Designing a Minibinder for an Acidic and Aromatic Surface of FosB

A surface that mixes tryptophans with carboxylates sets a binder two tasks at once. The indole rings invite a nonpolar covering, while the nearby acids are costly to remove from water unless they receive polar partners. The metallothiol transferase FosB, from Bacillota, presented such a site to a helical minibinder of 65 residues. All structures and changes in binding described here were predicted by a computational model, and none was observed in an experiment.

Target sequence: MIKGINHITYSVSNIAKSIEFYRDILGADILVESETSAYFNLGGIWLALNEEKNIPRSEIKYSYTHIAFTISDNDFEDWYNWLKENEVNILEGRDRDIRDKKSIYFTDLDGHKLELHTGSLEDRLSYYKEAKPHMNFYI

Starting binder sequence: MSLEEIDEERIRRYFRRLVKRYGDELSTDIPEVVRQFREYVEAKGLRFKNLFEVYRAAKEWLKSR

Folding the sequences together gives this model.
Amino acid sequence: MIKGINHITYSVSNIAKSIEFYRDILGADILVESETSAYFNLGGIWLALNEEKNIPRSEIKYSYTHIAFTISDNDFEDWYNWLKENEVNILEGRDRDIRDKKSIYFTDLDGHKLELHTGSLEDRLSYYKEAKPHMNFYI
Amino acid sequence: MSLEEIDEERIRRYFRRLVKRYGDELSTDIPEVVRQFREYVEAKGLRFKNLFEVYRAAKEWLKSR
Repeated sequence: MIKGINHITYSVSNIAKSIEFYRDILGADILVESETSAYFNLGGIWLALNEEKNIPRSEIKYSYTHIAFTISDNDFEDWYNWLKENEVNILEGRDRDIRDKKSIYFTDLDGHKLELHTGSLEDRLSYYKEAKPHMNFYI
Repeated sequence: MSLEEIDEERIRRYFRRLVKRYGDELSTDIPEVVRQFREYVEAKGLRFKNLFEVYRAAKEWLKSR
């Protein structure tokens, strides 16, 4: 049986700058550091960074693939303003209903897409069961 | 290298100390002030998790100066 996410690994072009991004901007707890790698606790998830300086990275921009982290609704505006003040690459959001809850989509220095989201899976299912009856629900 | 975590009340206390000691030398850029606060408390063997308590303290201070 799969029991959960063990860790997430990102390939980064500059370990020192990526440490500053995850530690100082996202507030990750640094656990381990070397010249080419770092381990963090970010929201209870083990995040690993490994430096790979000279690989192609342009294709990552075309994918919707992302990791979403939970934030409280009360912190949403502070997160948005904080990311903006740090000159983080904030992506344009999609049209949302108020029941979608709120999200900030952004990238790290290497184009890995990240999301801060105020809702839960339960919030989304409640909304979709009422508003999108054509979907198949198995819960 | 184990740092002691400080709570919101101590964040505010240490932020006031930072301002009192270094006020004219601190940045006017909020992210940089937060970085300066981190360095200040880490030099004392301390750390924080509540990034936004520091961010709010920095905003309030820069508004009032």

In the starting complex, the binder's third helix laid Leu51, Phe52 and Tyr55 against Trp82 of FosB, while its Arg56 and Lys59 formed salt bridges with the target's Asp78. From the second helix, Pro31 and Val34 also met Trp82, and Arg38 paired with the target's Asp24. Arg47 and Lys49, in the binder's connecting loop, reached Asp29 of FosB. Each candidate was made from, and compared with, the best design so far, called the template.

The mutation Arg21→Glu ranked about the same as the starting design. This position in the binder's first helix had no lasting contact with FosB as either residue, which probably explains why reversing its charge mattered so little. The template was unchanged.

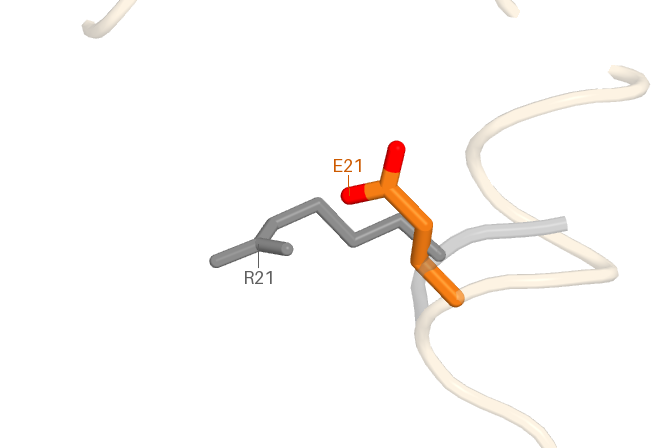
Arg21→Glu is shown with the old side chain in gray and the new one in orange; target residues, blue in these close-ups, are here too distant to be drawn. Each close-up shows one of several predicted models, with close polar atoms joined by dashes; the text goes by what most predictions agree on, which may be fewer bonds.

With Phe48→Tyr, the candidate ranked far lower. Phe48 lay in the binder's loop without consistently touching the target, and the tyrosine variant could not be placed on FosB with confidence. The contacts did not explain why an added hydroxyl had this effect, and the candidate was set aside.

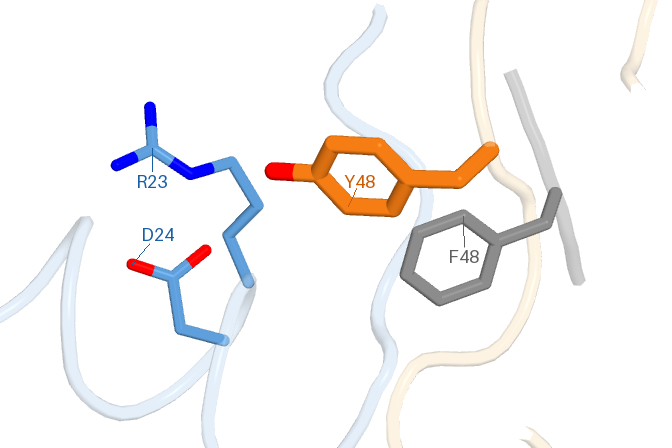
Phe48→Tyr is shown with Arg23 and Asp24 of the target.

Leu51→Phe, in the third helix, ranked worse than the template. Leucine had rested against the target's Trp82, and the larger ring reached Gly27 and Trp79 as well. Farther along the helix, however, Tyr55 lost its packing against the target's Asp78, and Lys59 lost its salt bridge to that residue. The extra bulk may have altered how the helix sat, at a cost greater than the gain. Leucine was retained.

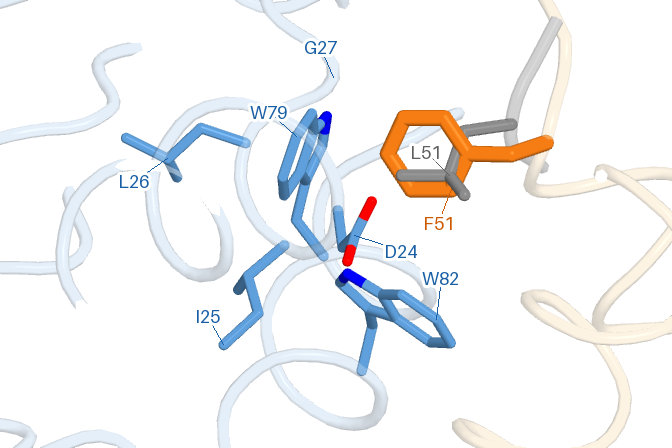
Leu51→Phe appears among target residues Asp24 to Gly27, Trp79 and Trp82.

A candidate combining Gln36→Glu with Phe52→Met ranked far worse and was dropped. Gln36, in the second helix, had made no persistent contact, whereas Phe52 had lain against Asp75, Asp78, Trp79 and Trp82 of FosB. No reliable complex emerged, so the effect of adding negative charge could not be separated from that of replacing the ring.

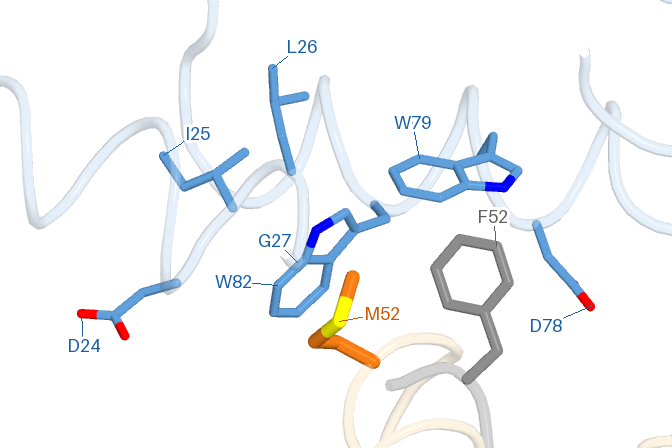
Phe52→Met is shown with target residues Asp24 to Gly27, Asp78, Trp79 and Trp82.

Together, Phe48→Tyr and Phe52→Met ranked higher, and this candidate became the template. Tyr48 made no regular contact with FosB, while Met52 covered the same residues as the phenylalanine had: Asp75, Asp78, Trp79 and Trp82. Elsewhere, the binder's Leu51 gained packing against Trp79, its Arg56 against Asp78 and its Arg38 against Arg23, although Lys49 gave up its salt bridge to the target's Asp29.

A flexible methionine may have let neighboring side chains settle closer to the target. Yet each mutation had already appeared in a candidate that ranked far lower, so neither could take the credit alone. Their effects apparently depended on the surrounding sequence.

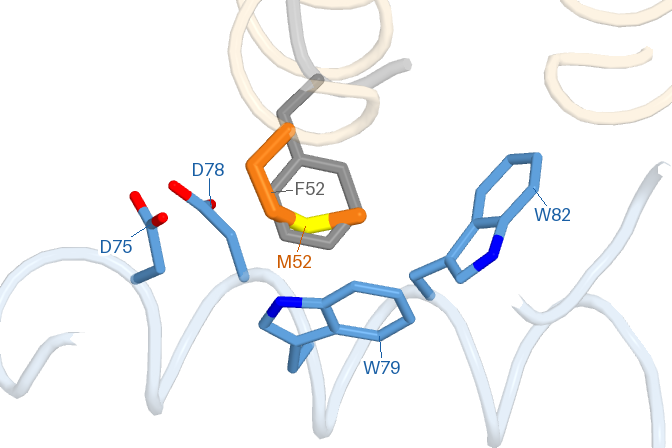
Phe52→Met is shown beside the target's Asp75, Asp78, Trp79 and Trp82.

Asn50→Glu with Leu51→Val ranked far below the new template, and neither was kept. The loop residue Asn50 had only grazed the target's Asp75, while Leu51 had touched Trp79 and Trp82. The variant's position on FosB was uncertain. Glutamate could have been repelled by Asp75, and the shorter valine could have fallen short of the tryptophans, but neither explanation was tested alone.

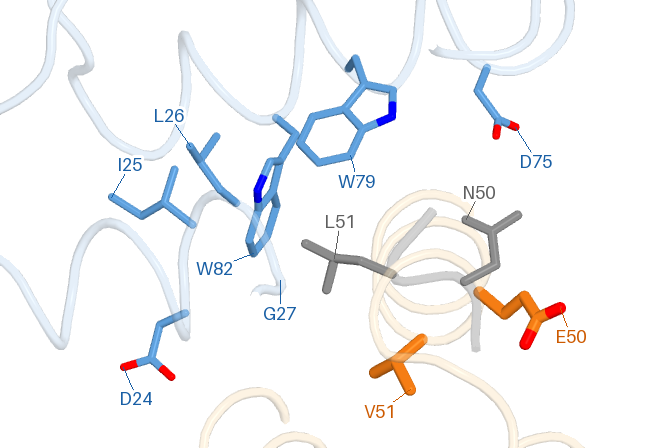
Asn50→Glu and Leu51→Val are laid onto the earlier design's pose, with target residues including Asp75, Trp79 and Trp82.

The candidate carrying Val33→Leu ranked far higher and took over as the template. Neither residue at this position in the second helix made sustained contact with FosB, and the binder's Pro31 even lost its contact with the target's Trp82, so the contact changes did not account for the gain. Leucine generally favors a helix more than the β-branched valine does, and it may have steadied the helix or improved packing within the binder.

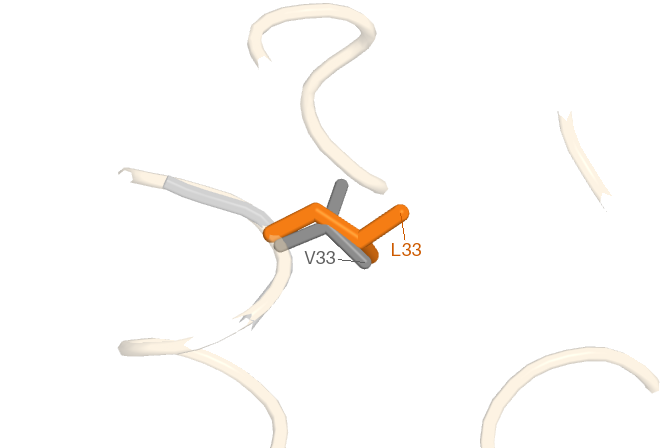
Val33→Leu is shown with no target residue near enough to be drawn.

Made again on this template, Arg21→Glu left the ranking essentially unchanged. As before, neither side chain engaged FosB in a lasting way, consistent with a position outside the interface. Arginine stayed.

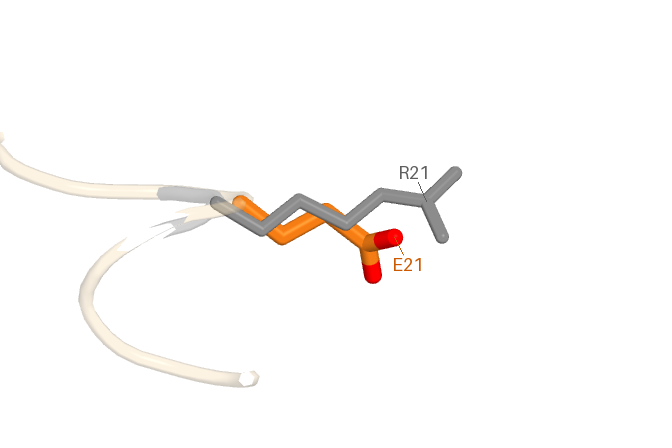
Arg21→Glu is shown with no target residue in drawing range.

When Ile30→Glu and Pro31→Asn were introduced together, the candidate ranked far worse. In the template, these residues of the second helix both lay against the target's Glu85, and Pro31 also met Asn86. Neither replacement held a contact, and Tyr55 lost its packing against Asn81 of FosB. A carboxylate would be an unfavorable neighbor for Glu85, and removing proline may have loosened the backbone, though their shares in the result were unknown. The pair was discarded.

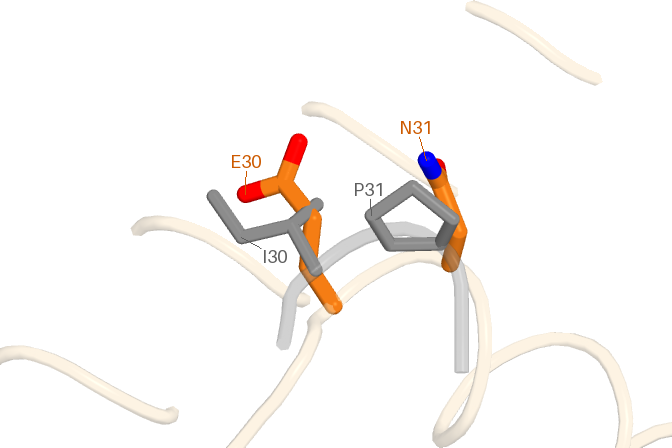
Ile30→Glu and Pro31→Asn are shown with the old binder laid onto the new pose and no target residue close enough to draw.

Arg56→His ranked far lower and was not adopted. From the third helix, arginine had formed salt bridges with the target's Asp75 and Asp78 and had also packed against the latter. Histidine, shorter and mostly uncharged at neutral pH, only brushed Asp78. The binder's Pro31 regained contact with Trp82, while its Tyr55 lost contact with Asn81. The likeliest cause of the decline was the loss of a long, positive side chain beside the aspartates.

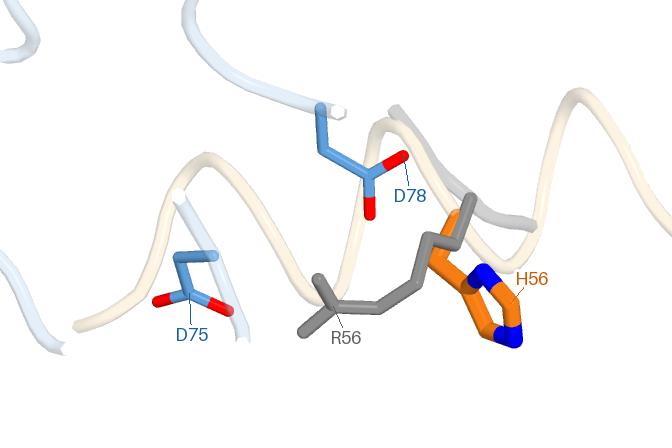
Arg56→His is shown with Asp75 and Asp78 of the target.

The pair Arg35→Pro and Tyr55→Ile ranked far worse than the template, which was retained. Arg35 had lain against the target's Asp24 in a salt bridge, a contact that proline did not keep. Tyr55 had spanned Asp78, Asn81, Trp82 and Glu85 of FosB, with a hydrogen bond to Glu85, whereas isoleucine reached only Trp82.

The binder also shifted. Its Arg10 now met the target's Asp29 and the backbone of Ala28, while its Pro31 left Asn86 and its Val34 left Trp82. Proline tends to disrupt a helix, and isoleucine has neither the reach nor the hydroxyl of tyrosine, so either mutation could have contributed.

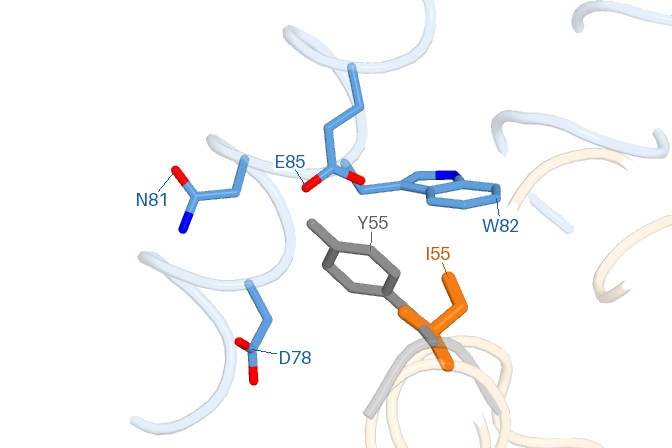
Tyr55→Ile is shown with the target's Asp78, Asn81, Trp82 and Glu85.

Combining Ile30→Ala with Arg38→Asp gave a candidate that ranked far lower. Ile30 had touched the target's Glu85, and Arg38 had paired with Asp24 while lying against the like-charged Arg23. Neither new residue kept hold of FosB. The binder moved, bringing Arg10 to the target's Asp29 in place of Arg47 and drawing Val34 off Trp82. Any relief from repulsion by Arg23 was apparently outweighed, perhaps because aspartate was repelled by Asp24 or because alanine offered too little surface. Neither mutation was carried forward.

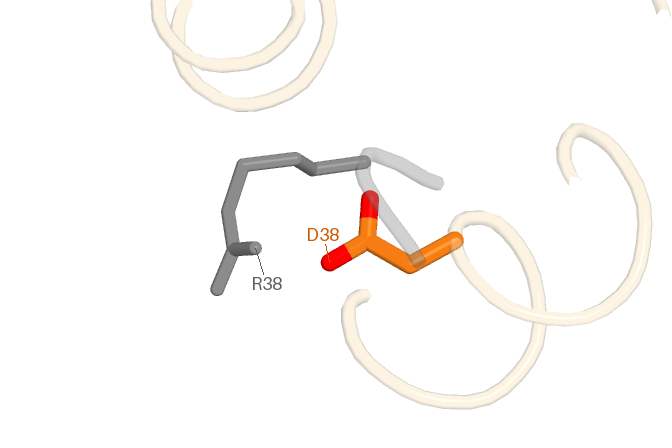
Arg38→Asp is shown with the old binder superimposed on the new pose and no target residue within drawing distance.

On its own, Ile30→Asn ranked far worse, and isoleucine remained. The template's Ile30 had packed against Glu85 of FosB, but the variant yielded no dependable arrangement for comparison. Since asparagine is polar and only somewhat smaller, the result suggested a need for nonpolar bulk here, whether against the methylene groups of Glu85 or within the binder.

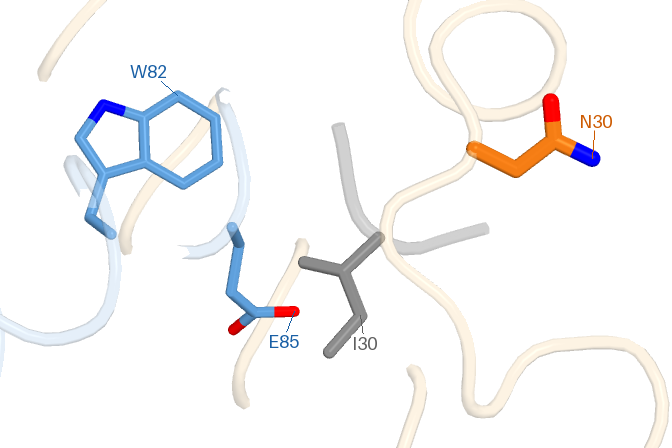
Ile30→Asn is laid onto the earlier design's pose beside the target's Trp82 and Glu85.

Arg56→Pro ranked far below the template and was rejected. The salt bridges to the target's Asp75 and Asp78 gave way to a marginal contact with Asp78. Proline may also have strained the third helix, but the similar result with histidine pointed to lost charge and reach as a shared cause.

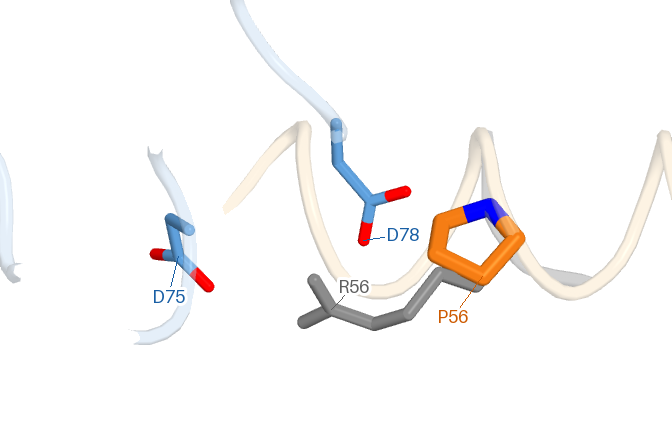
Arg56→Pro appears with target residues Asp75 and Asp78.

With Ile30→Val and Arg35→Ile, the candidate ranked far lower. The respective contacts with the target's Glu85 and Asp24 disappeared, and the binder adopted a different placement. Valine preserved the nonpolar character of position 30 but shortened it, while isoleucine removed the charge that had complemented Asp24. Either change might have dislodged the second helix, and the template stood.

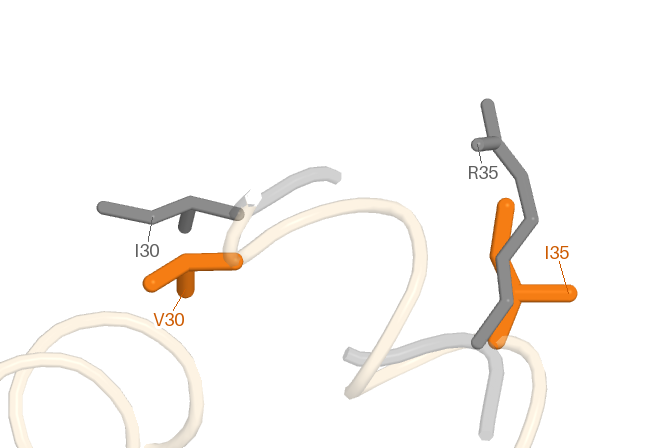
Ile30→Val and Arg35→Ile are shown with the old binder laid onto the new pose and no target residue near enough to include.

Met52→Glu ranked far worse, so methionine was kept. It had fitted against Asp75, Asp78, Trp79 and Trp82 of FosB, whereas the variant had no well-defined position. A carboxylate at this spot would face aspartates and be partly shielded from water by tryptophans, probably an unfavorable setting on both counts.

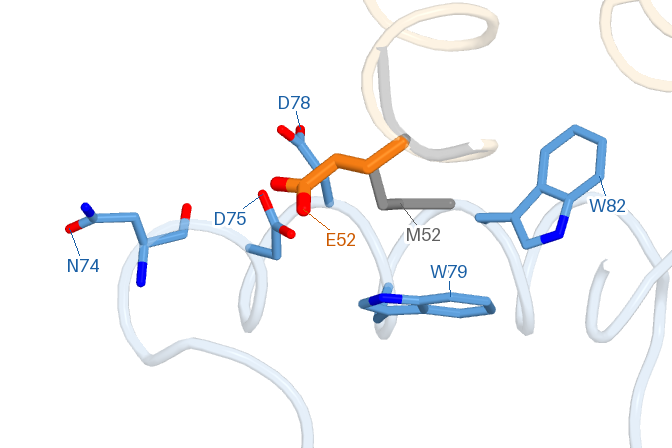
Met52→Glu is laid onto the earlier design's pose among the target's Asn74, Asp75, Asp78, Trp79 and Trp82.

At the same position, Met52→Trp ranked far lower and was also passed over. No trustworthy complex showed what replaced the methionine's contacts with the target's aspartates and tryptophans. Because phenylalanine had been accommodated here in the starting design, the size or shape of the indole seemed a likelier obstacle than its aromatic character.

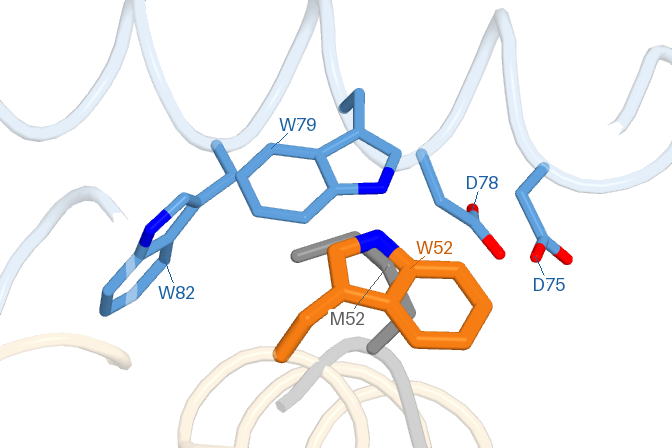
Met52→Trp is shown with Asp75, Asp78, Trp79 and Trp82 of the target.

The Tyr55→Trp candidate ranked far worse than the template. Tyrosine had lain along Asp78, Asn81, Trp82 and Glu85 of FosB and hydrogen-bonded to Glu85, but the variant could not be positioned reliably. Tryptophan is wider and carries its hydrogen-bond donor in a different place, so it may have been unable to combine the same packing and bonding. Tyrosine was retained.

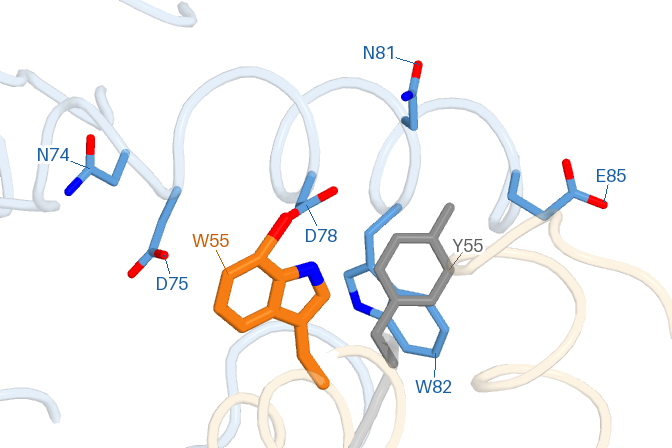
Tyr55→Trp is shown with target residues including Asp78, Asn81, Trp82 and Glu85.

Pro31→Val together with Met52→Val ranked far lower, leaving the template unchanged. The binder sat differently on FosB: position 31 exchanged the target's Glu85 and Asn86 for Ser72, and Val52 kept Trp82 and met Gly27 but lost Asp75, Asp78 and Trp79. Valine may have been too short to stand in for methionine, although the simultaneous loss of proline prevented a firm assignment.

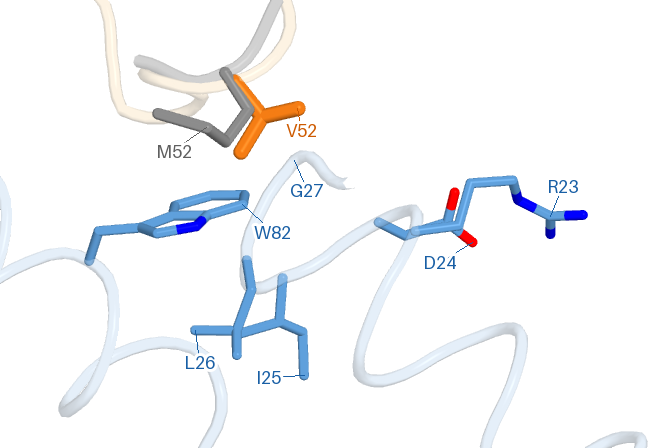
Met52→Val is shown with the old binder laid onto the new pose, alongside target residues Arg23 to Gly27 and Trp82.

The best design overall carried Val33→Leu, Phe48→Tyr and Phe52→Met. It ranked far higher than the starting design, and its interface was predicted with confidence.

Final binder sequence: MSLEEIDEERIRRYFRRLVKRYGDELSTDIPELVRQFREYVEAKGLRYKNLMEVYRAAKEWLKSR

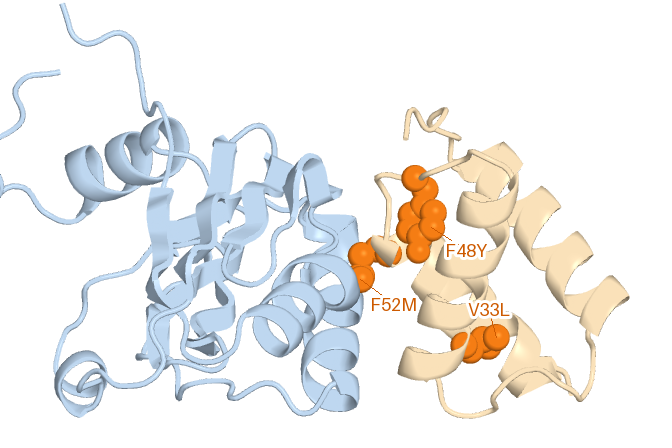
The whole final complex is shown with the target in pale blue, the binder in pale orange and the side chains that differ from the start as orange spheres.

The predictions favored a binder that covered Trp79 and Trp82 of FosB with nonpolar side chains of moderate size. Leu51 and Met52 filled this role, with Val34 also meeting Trp82, and Tyr55 supplied both a ring for packing and a hydrogen bond to the target's Glu85. The binder's Ile30 and Pro31 extended the nonpolar surface toward Glu85 and Asn86. Around this center, long positive side chains answered the target's acids: Arg35 and Arg38 for Asp24, Arg47 for Asp29, Arg56 for Asp75 and Asp78, and Lys59 for Asp78. Away from direct contact, leucine was favored at binder position 33, and tyrosine at 48 only in company with Met52.

The predictions argued against larger rings in the binder, namely phenylalanine at 51 and tryptophan at 52 or 55, and against an acid at 52, a polar residue at 30, and histidine or proline at 56. Shortening the central side chains or removing the positive charge at 35 or 38 also appeared unfavorable, although those changes were tested only alongside others. The best predicted binding came from a closely fitted nonpolar center bordered by positive charges long enough to reach the surrounding carboxylates.